# Design review: a minibinder for a Sutterella N-acetyltransferase

The site on Sutterella [ribosomal protein bS18]-alanine N-acetyltransferase poses a mixed chemical problem. A strand offers backbone hydrogen bonds, but the side chains around it alternate among basic, acidic and hydrophobic groups. A binder has to cover the nonpolar surface without stranding the nearby charges away from water.

Target sequence: MTDGLRFRSVRHGDEEVLAALEAMVEPTPWTVGDFADVLRNGWFCDVLELDDGSIGAWAVVMPVLDEAELLTIGVRPDLQGRGLGRAMLDRMTDAMRTRKCTRCHLEVRESNERAIRLYETSGFVRVGLRKNYYRTAEGREHAVLMTLEFGGEAC

Starting binder, 66 residues: MRVYGLKEVLRVLKINDIPFEQLEERGYNVEIEEVILDDGVEYHITVTDKEGNVVYQEVLFFYKRQ

This is the structural model for those sequences.
């Protein structure tokens, strides 16, 4: 009765659905090939499944040495505003902690206020900018660089 | 505690599929100018080929720690 939320790893066959979901929420969405590369590289990619078996949220994390990069995270538009972005992010940060990552980094469009708010309320802090990194319809915008420290120490 | 900065960007950077740390041995010229500002530091990265053509430029800014 409250058991609708379920996380799982990405599997072969998800690539087209994930690319379609990305196209709904991102101006420069990940492609089918990008998701195929995730499967080939063995990076962390988890999805939130709904009771009907459809995907409601997704995220990709690339491990780099003792750290991690959050490469993309999204929530299906009709499910936004319900805390699923935070649930998805918590799932991925728990996975990073289990892997004993020391910190997670990300880059986000300066104009993406909703994502920045999610990251800040989850403990990410702004650490810098890649100036004019992203293309826009009017020109370019900065990427905000953010980092979450896990507080643990690498063994 | 380490802070995300220039080296974290560079460690994943590739130009023409060449990792950043291999660029100079492959004949590229790499210039990084550091500009100290009141609220942080900028890095102006320029990579040129042997012929002097700019093949990559980026400006990074990092806030002062703390």

Every structure and binding effect described here is computed, and none is measured.

In the starting model, the binder's third strand pairs with the target, with backbone hydrogen bonds joining binder Val59, Phe61 and Tyr63 to target Lys131, Leu129 and Val127, respectively. The binder's first helix rests against target Val64. All mutations are in the binder, and each variant is built on and compared with the template, meaning the best design so far.

## 1. Val9 to Ala and Glu58 to Gln

Put simply, these mutations are predicted to make the binder stick far less tightly. In the template, Glu58 lies against target Arg130 and forms a salt bridge with it, while Val9 only grazes that arginine. The variant has no reliable placement on the target. Neutralizing the glutamate may be responsible, though the smaller alanine could also loosen the binder's own packing. Neither mutation is kept.

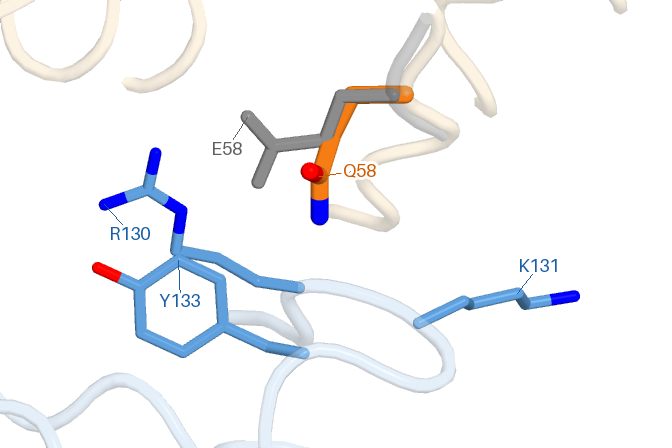
Glu58 to Gln near target Arg130, Lys131 and Tyr133, with the old side chain gray, the new one orange and target residues blue. Only one of the repeated predictions is pictured each time, with dashes for its possible hydrogen bonds; the text goes by what most predictions agree on, which may be fewer bonds.

## 2. Tyr4 to Asp and Tyr63 to Gln

Applied to this binder, the pair is predicted to be highly detrimental to binding. Tyr4 normally covers target His105, Val127 and Leu145, and Tyr63 lies along target Arg126 to Gly128. With both rings replaced by smaller polar groups, no convincing complex emerges, plausibly because too little surface remains to bury target Val127. The template stands.

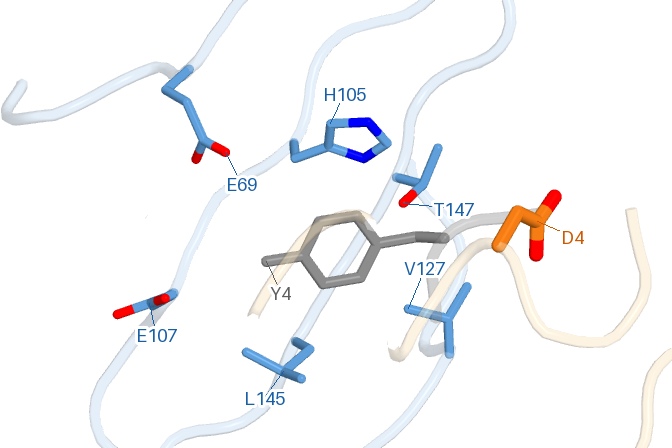
Tyr4 to Asp beside target His105, Val127 and Leu145.

## 3. Arg11 to Ile and Val59 to Asp

The computed effect on binding is essentially null, and the template is unchanged. Ile11 gives up the arginine's salt bridge to target Glu67 and only brushes target Val64 and Leu65. Asp59 retains both the backbone hydrogen bond and the packing with target Lys131. Strand pairing uses main-chain atoms, which may explain this tolerance, although a gain at one position could be masking a loss at the other.

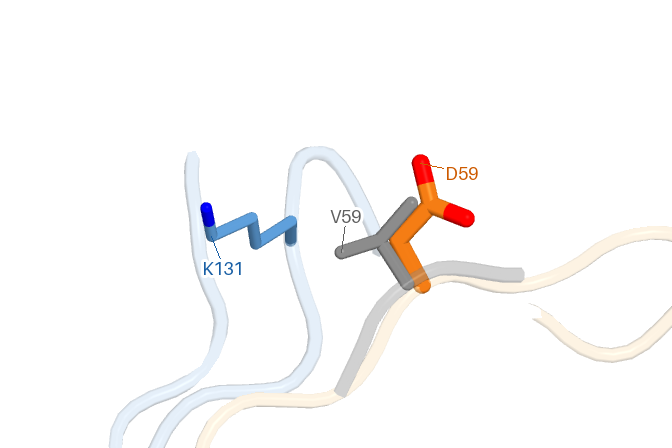
Val59 to Asp next to target Lys131.

## 4. Glu42 to Lys and Phe62 to Val

These mutations seem to diminish predicted affinity sharply, and both are dropped. The template's Glu42 forms a salt bridge with target Lys131, and its Phe62 rests on target Leu145. Lysine would put like charges together, while valine may be too short to reach the leucine. The variant's position is too uncertain to confirm either idea.

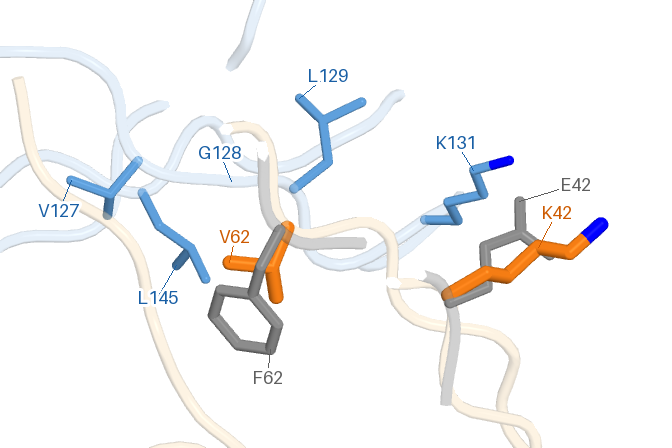
Phe62 to Val and Glu42 to Lys, with target Leu145 and Lys131.

## 5. Phe61 to Thr and Phe62 to Trp

Introducing this pair greatly decreases modelled affinity. The two phenylalanines contact target Leu129 and Leu145, respectively, and without them the binder finds no dependable binding mode. Threonine offers less hydrophobic surface and tryptophan demands more room, so either could disturb the paired strand. Both phenylalanines stay.

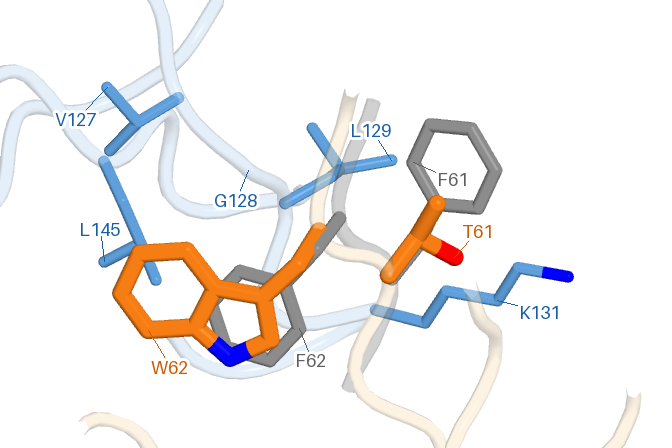
Phe61 to Thr and Phe62 to Trp near target Val127, Leu129 and Leu145.

## 6. Arg11 to Glu and Glu58 to Val

In short, this variant is expected to hold the target less tightly, and it is set aside. It removes the binder's side of the salt bridges to target Glu67 and Arg130, and its bound geometry is unresolved. Variant 3 tolerates losing Arg11, so the likelier costs are a new negative charge facing target Glu67, the loss of Glu58, or both.

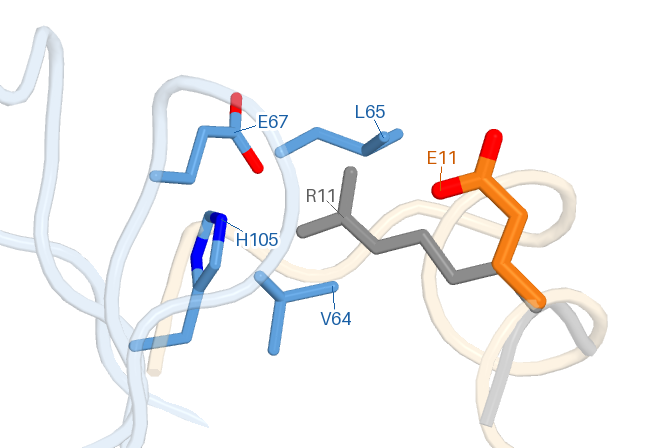
Arg11 to Glu near target Val64, Leu65, Glu67 and His105.

## 7. Met1 to Tyr and Phe61 to Trp

On this template, the two mutations are predicted to be very harmful to binding. Met1 originally touches target Glu149, while Phe61 meets target Leu129 through both packing and a backbone hydrogen bond. The bulkier replacements may not fit, but there is no trustworthy complex in which to locate a clash. Neither carries forward.

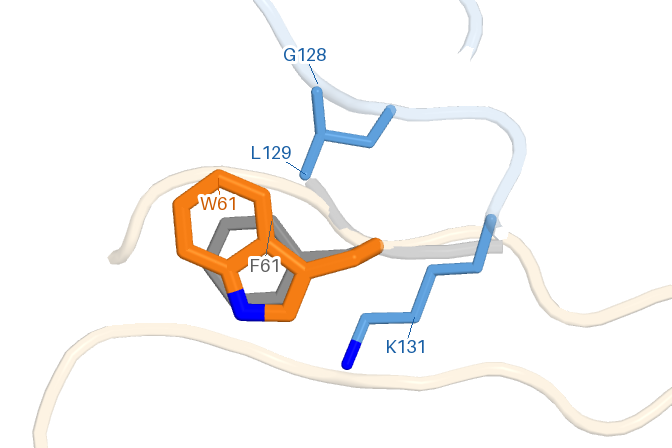
Phe61 to Trp beside target Gly128, Leu129 and Lys131.

## 8. Glu42 to Gln and Leu60 to Val

The predicted effect on binding is unfavorable, so the template remains. Glutamine preserves the shape of Glu42 but lacks the charge that pairs with target Lys131. Valine has less reach than Leu60, which leans on target Arg130. The variant cannot be placed with confidence, suggesting that at least one of these positions is sensitive even to conservative changes.

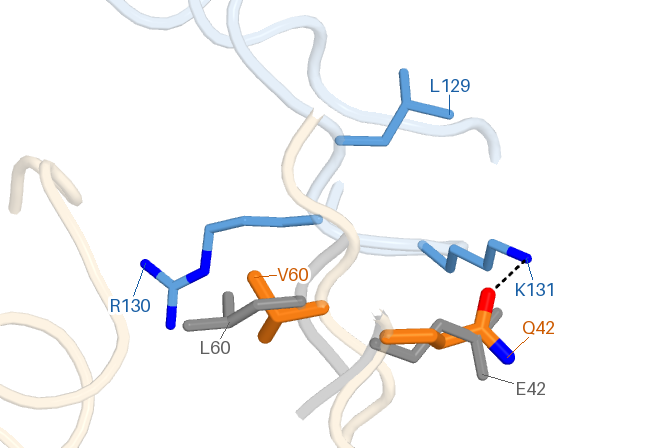
Leu60 to Val and Glu42 to Gln, with target Leu129, Arg130 and Lys131.

## 9. Glu42 to Lys and Tyr63 to Phe

This combination appears to cut computed affinity severely and is not kept. No clear bound arrangement emerges. Phenylalanine should in principle preserve the ring that lies along target Arg126 to Gly128, so suspicion falls on the charge reversal opposite target Lys131, shared with variant 4. A role for the tyrosine hydroxyl cannot be excluded.

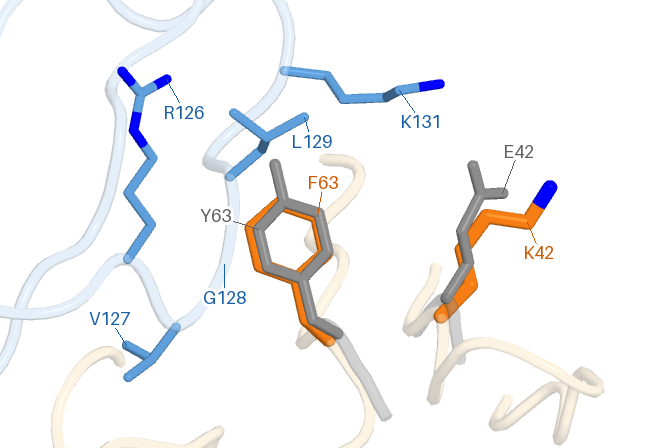
Tyr63 to Phe and Glu42 to Lys near target Arg126, Val127, Gly128 and Lys131.

## 10. Glu8 to Asp and Val12 to Ile

Introducing these mutations increases predicted affinity, and the variant becomes the template. Glu8 sits close to the like charge of target Glu67, whereas the shorter Asp8 makes no lasting target contact. Val12 touches target Val64, but the larger Ile12 meets target Arg130 and Leu145.

Neighboring contacts change too. Binder Arg11 leaves target Val64, lies against target His105 and bridges to target Glu69, while binder Ile15 gains target Met62. Binder Tyr4 loses its packing with target His105 and Leu145. Reduced repulsion and a better seated helix could explain the gain, but neither mutation can be credited alone.

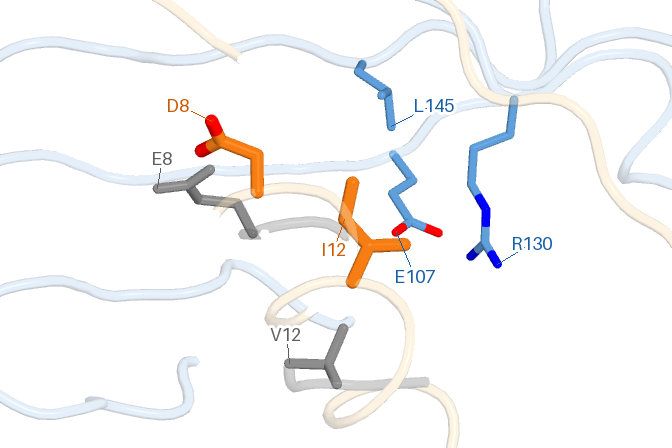
Val12 to Ile and Glu8 to Asp, with target Glu107, Arg130 and Leu145.

## 11. Glu58 to Asn and Gln66 to Glu

Put simply, the modelled binder sticks much less tightly than the new template, which is retained. Binder Glu58 had a salt bridge to target Arg130, and binder Gln66 a hydrogen bond to the backbone of target Arg126. Neither replacement holds a steady contact, and the binder docks differently. Asparagine lacks the charge and glutamate lacks the amide donor, so the paired strand may lose a tether near each end.

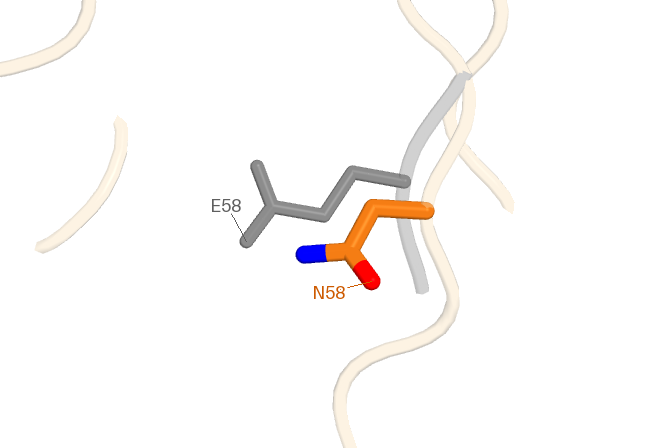
Glu58 to Asn, with no target residue near enough to be drawn.

## 12. Ile15 to His and Tyr63 to Arg

Applied together, these mutations are predicted to be strongly detrimental to binding. Ile15 nestles against target Met62 and Glu69, where a polar imidazole may fit poorly. Arg63 would replace an aromatic ring with a positive charge beside target Arg126. Both explanations are tentative because the variant has no well-defined position, and the template is unchanged.

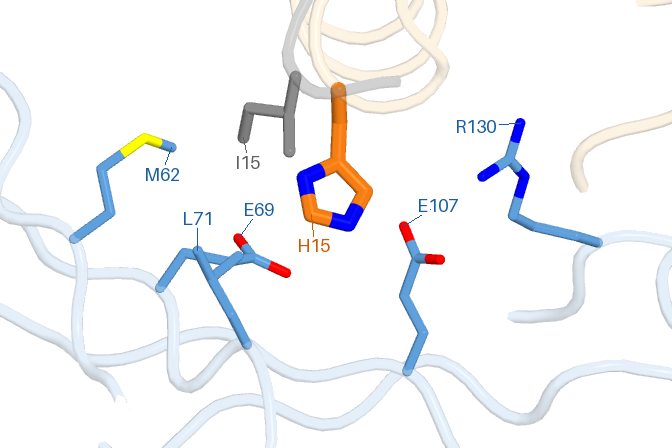
Ile15 to His near target Met62, Glu69 and Leu71.

## 13. Tyr4 to Arg and Glu58 to Asp

The computed effect is strongly unfavorable, and the pair is discarded. Tyr4 contacts target Val127 and hydrogen bonds to target Thr147. Arg4 still touches the valine, but also engages target His105 and Glu69, the template partners of binder Arg11. The binder shifts: Arg11 returns to target Glu67, Asp8 comes near that same acid, and Ile12 trades target Arg130 for Val64.

Asp58 keeps the salt bridge to target Arg130, so that bridge alone is not enough. Competition between the binder's arginines, or the aspartate's shorter reach, may undo the arrangement reached in variant 10.

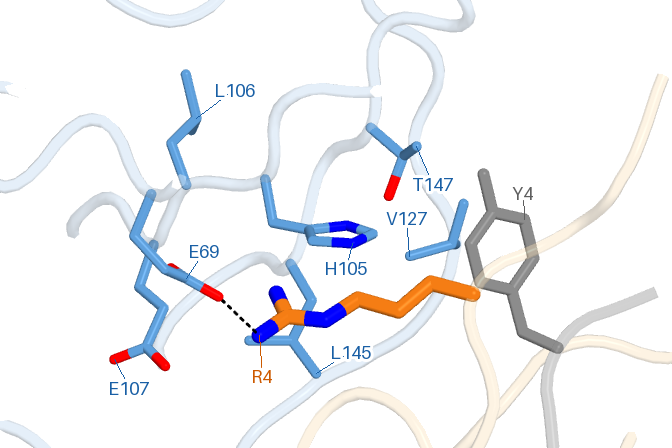
Tyr4 to Arg among target Glu69, His105, Val127 and Thr147.

## 14. Ile15 to Phe and Glu58 to Leu

This pair seems to diminish modelled affinity greatly, and neither mutation is adopted. Phenylalanine may crowd the space Ile15 occupies by target Met62 and Glu69, and leucine cannot form a salt bridge with target Arg130. No credible complex is available to separate the two effects.

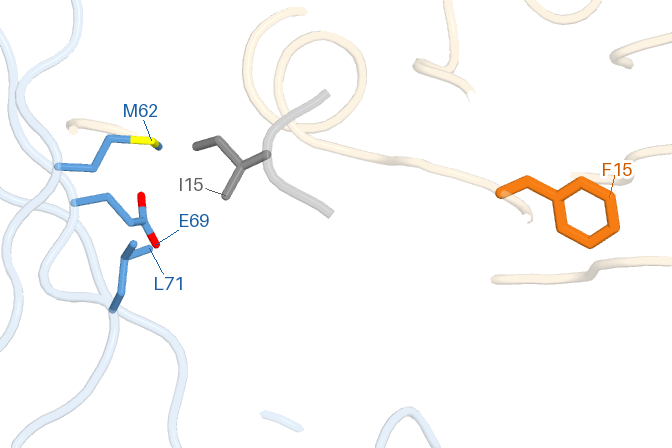
Ile15 to Phe beside target Met62, Glu69 and Leu71.

## 15. Phe62 to Met and Tyr63 to Glu

Making these mutations decreases predicted affinity, so the template stays. Met62 of the binder contacts target Val127 in place of Leu145. Glu63 keeps its backbone hydrogen bond and packing with target Val127 but no longer covers target Arg126 and Gly128.

Elsewhere, binder Ile15 loses target Met62, binder Phe61 stops packing against target Leu129, and binder Asn16 loses its hydrogen bond to target Tyr133, although Glu58 adds packing with target Arg130. The aromatic rings may therefore help seat the whole binder.

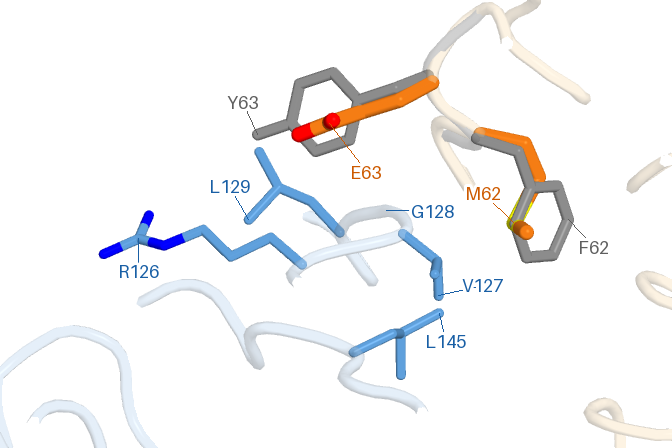
Tyr63 to Glu and Phe62 to Met, with target Arg126, Val127, Gly128 and Leu145.

## 16. Asn16 to Ser and Pro19 to Ser

In short, these mutations are predicted to make the binder stick more tightly, and both enter the template. Asn16 hydrogen bonds to target Arg130 and Tyr133, while Ser16 keeps only the bond to the arginine. Loop position 19 has no persistent target contact before or after. The contacts do not explain the gain, which might come from a more relaxed helix end and loop.

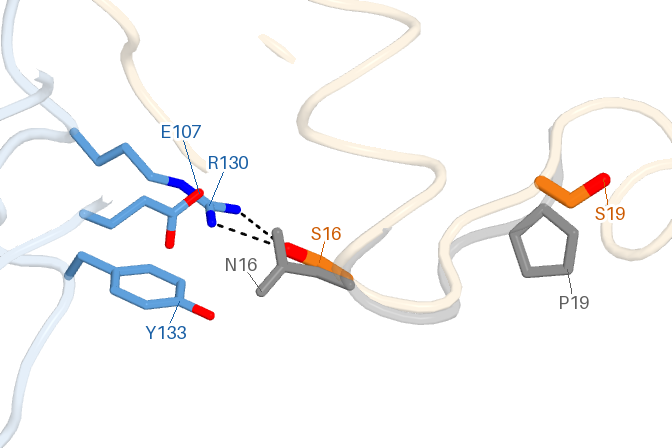
Asn16 to Ser and Pro19 to Ser, with target Glu107, Arg130 and Tyr133.

## 17. Leu10 to Lys and Asp17 to Gly

Applied to this binder, the pair is predicted to be beneficial for binding and is carried forward. Neither position steadily touches the target in either design, so any explanation is indirect. Lysine suits a helix surface, and glycine can adopt the backbone angles often needed just after a helix, so the mutations may favor the binder's bound shape.

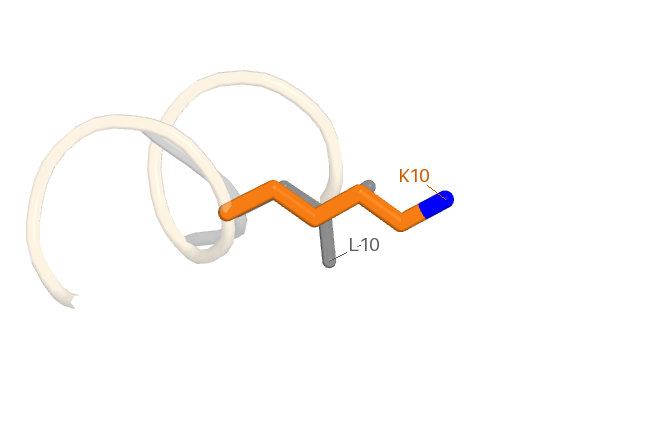
Leu10 to Lys, with no target residue close enough to show.

## What the predictions favor

Variant 17 is the best design overall, with predicted binding far better than the start. It carries Glu8 to Asp, Leu10 to Lys, Val12 to Ile, Asn16 to Ser, Asp17 to Gly and Pro19 to Ser.

Final sequence: MRVYGLKDVKRILKISGISFEQLEERGYNVEIEEVILDDGVEYHITVTDKEGNVVYQEVLFFYKRQ

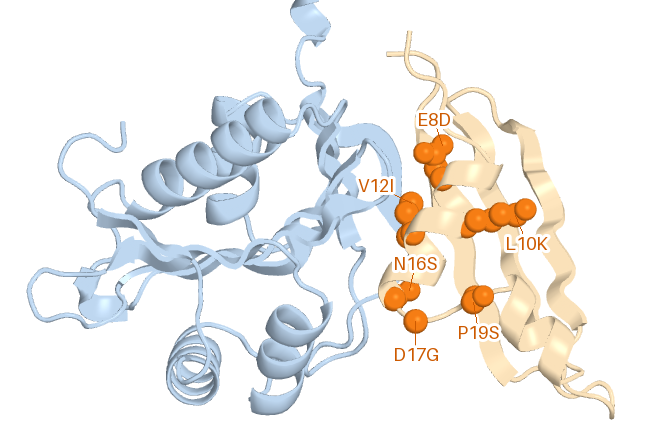
The final complex, with the target pale blue, the binder pale orange and side chains that differ from the start as orange spheres.

Because every variant changes two residues, preferences at single positions are inferences. The predictions favor a strand that pairs with target Lys131, Leu129 and Val127 through binder positions 59, 61 and 63. Position 59 can accept aspartate, at least alongside Ile11, but Leu60 and the aromatic Phe61, Phe62 and Tyr63 are best retained, as is Tyr4 over target Val127. Glutamates at binder positions 42 and 58 complement target Lys131 and Arg130, and every variant that alters either fares worse.

On the helix, the favored arrangement has aliphatic Ile12 against target Arg130 and Leu145, and Ile15 against target Met62 and Glu69. Binder Arg11 pairs with target Glu69, and the small, polar Ser16 bonds to target Arg130.

The predictions argue against resizing or removing the strand's aromatic rings, placing like charges opposite target Glu67, Arg126 or Lys131, putting a ring at binder position 15, or adding an arginine that competes for target Glu69. All the predicted gains come from the first helix and the loop after it, with the paired strand left intact.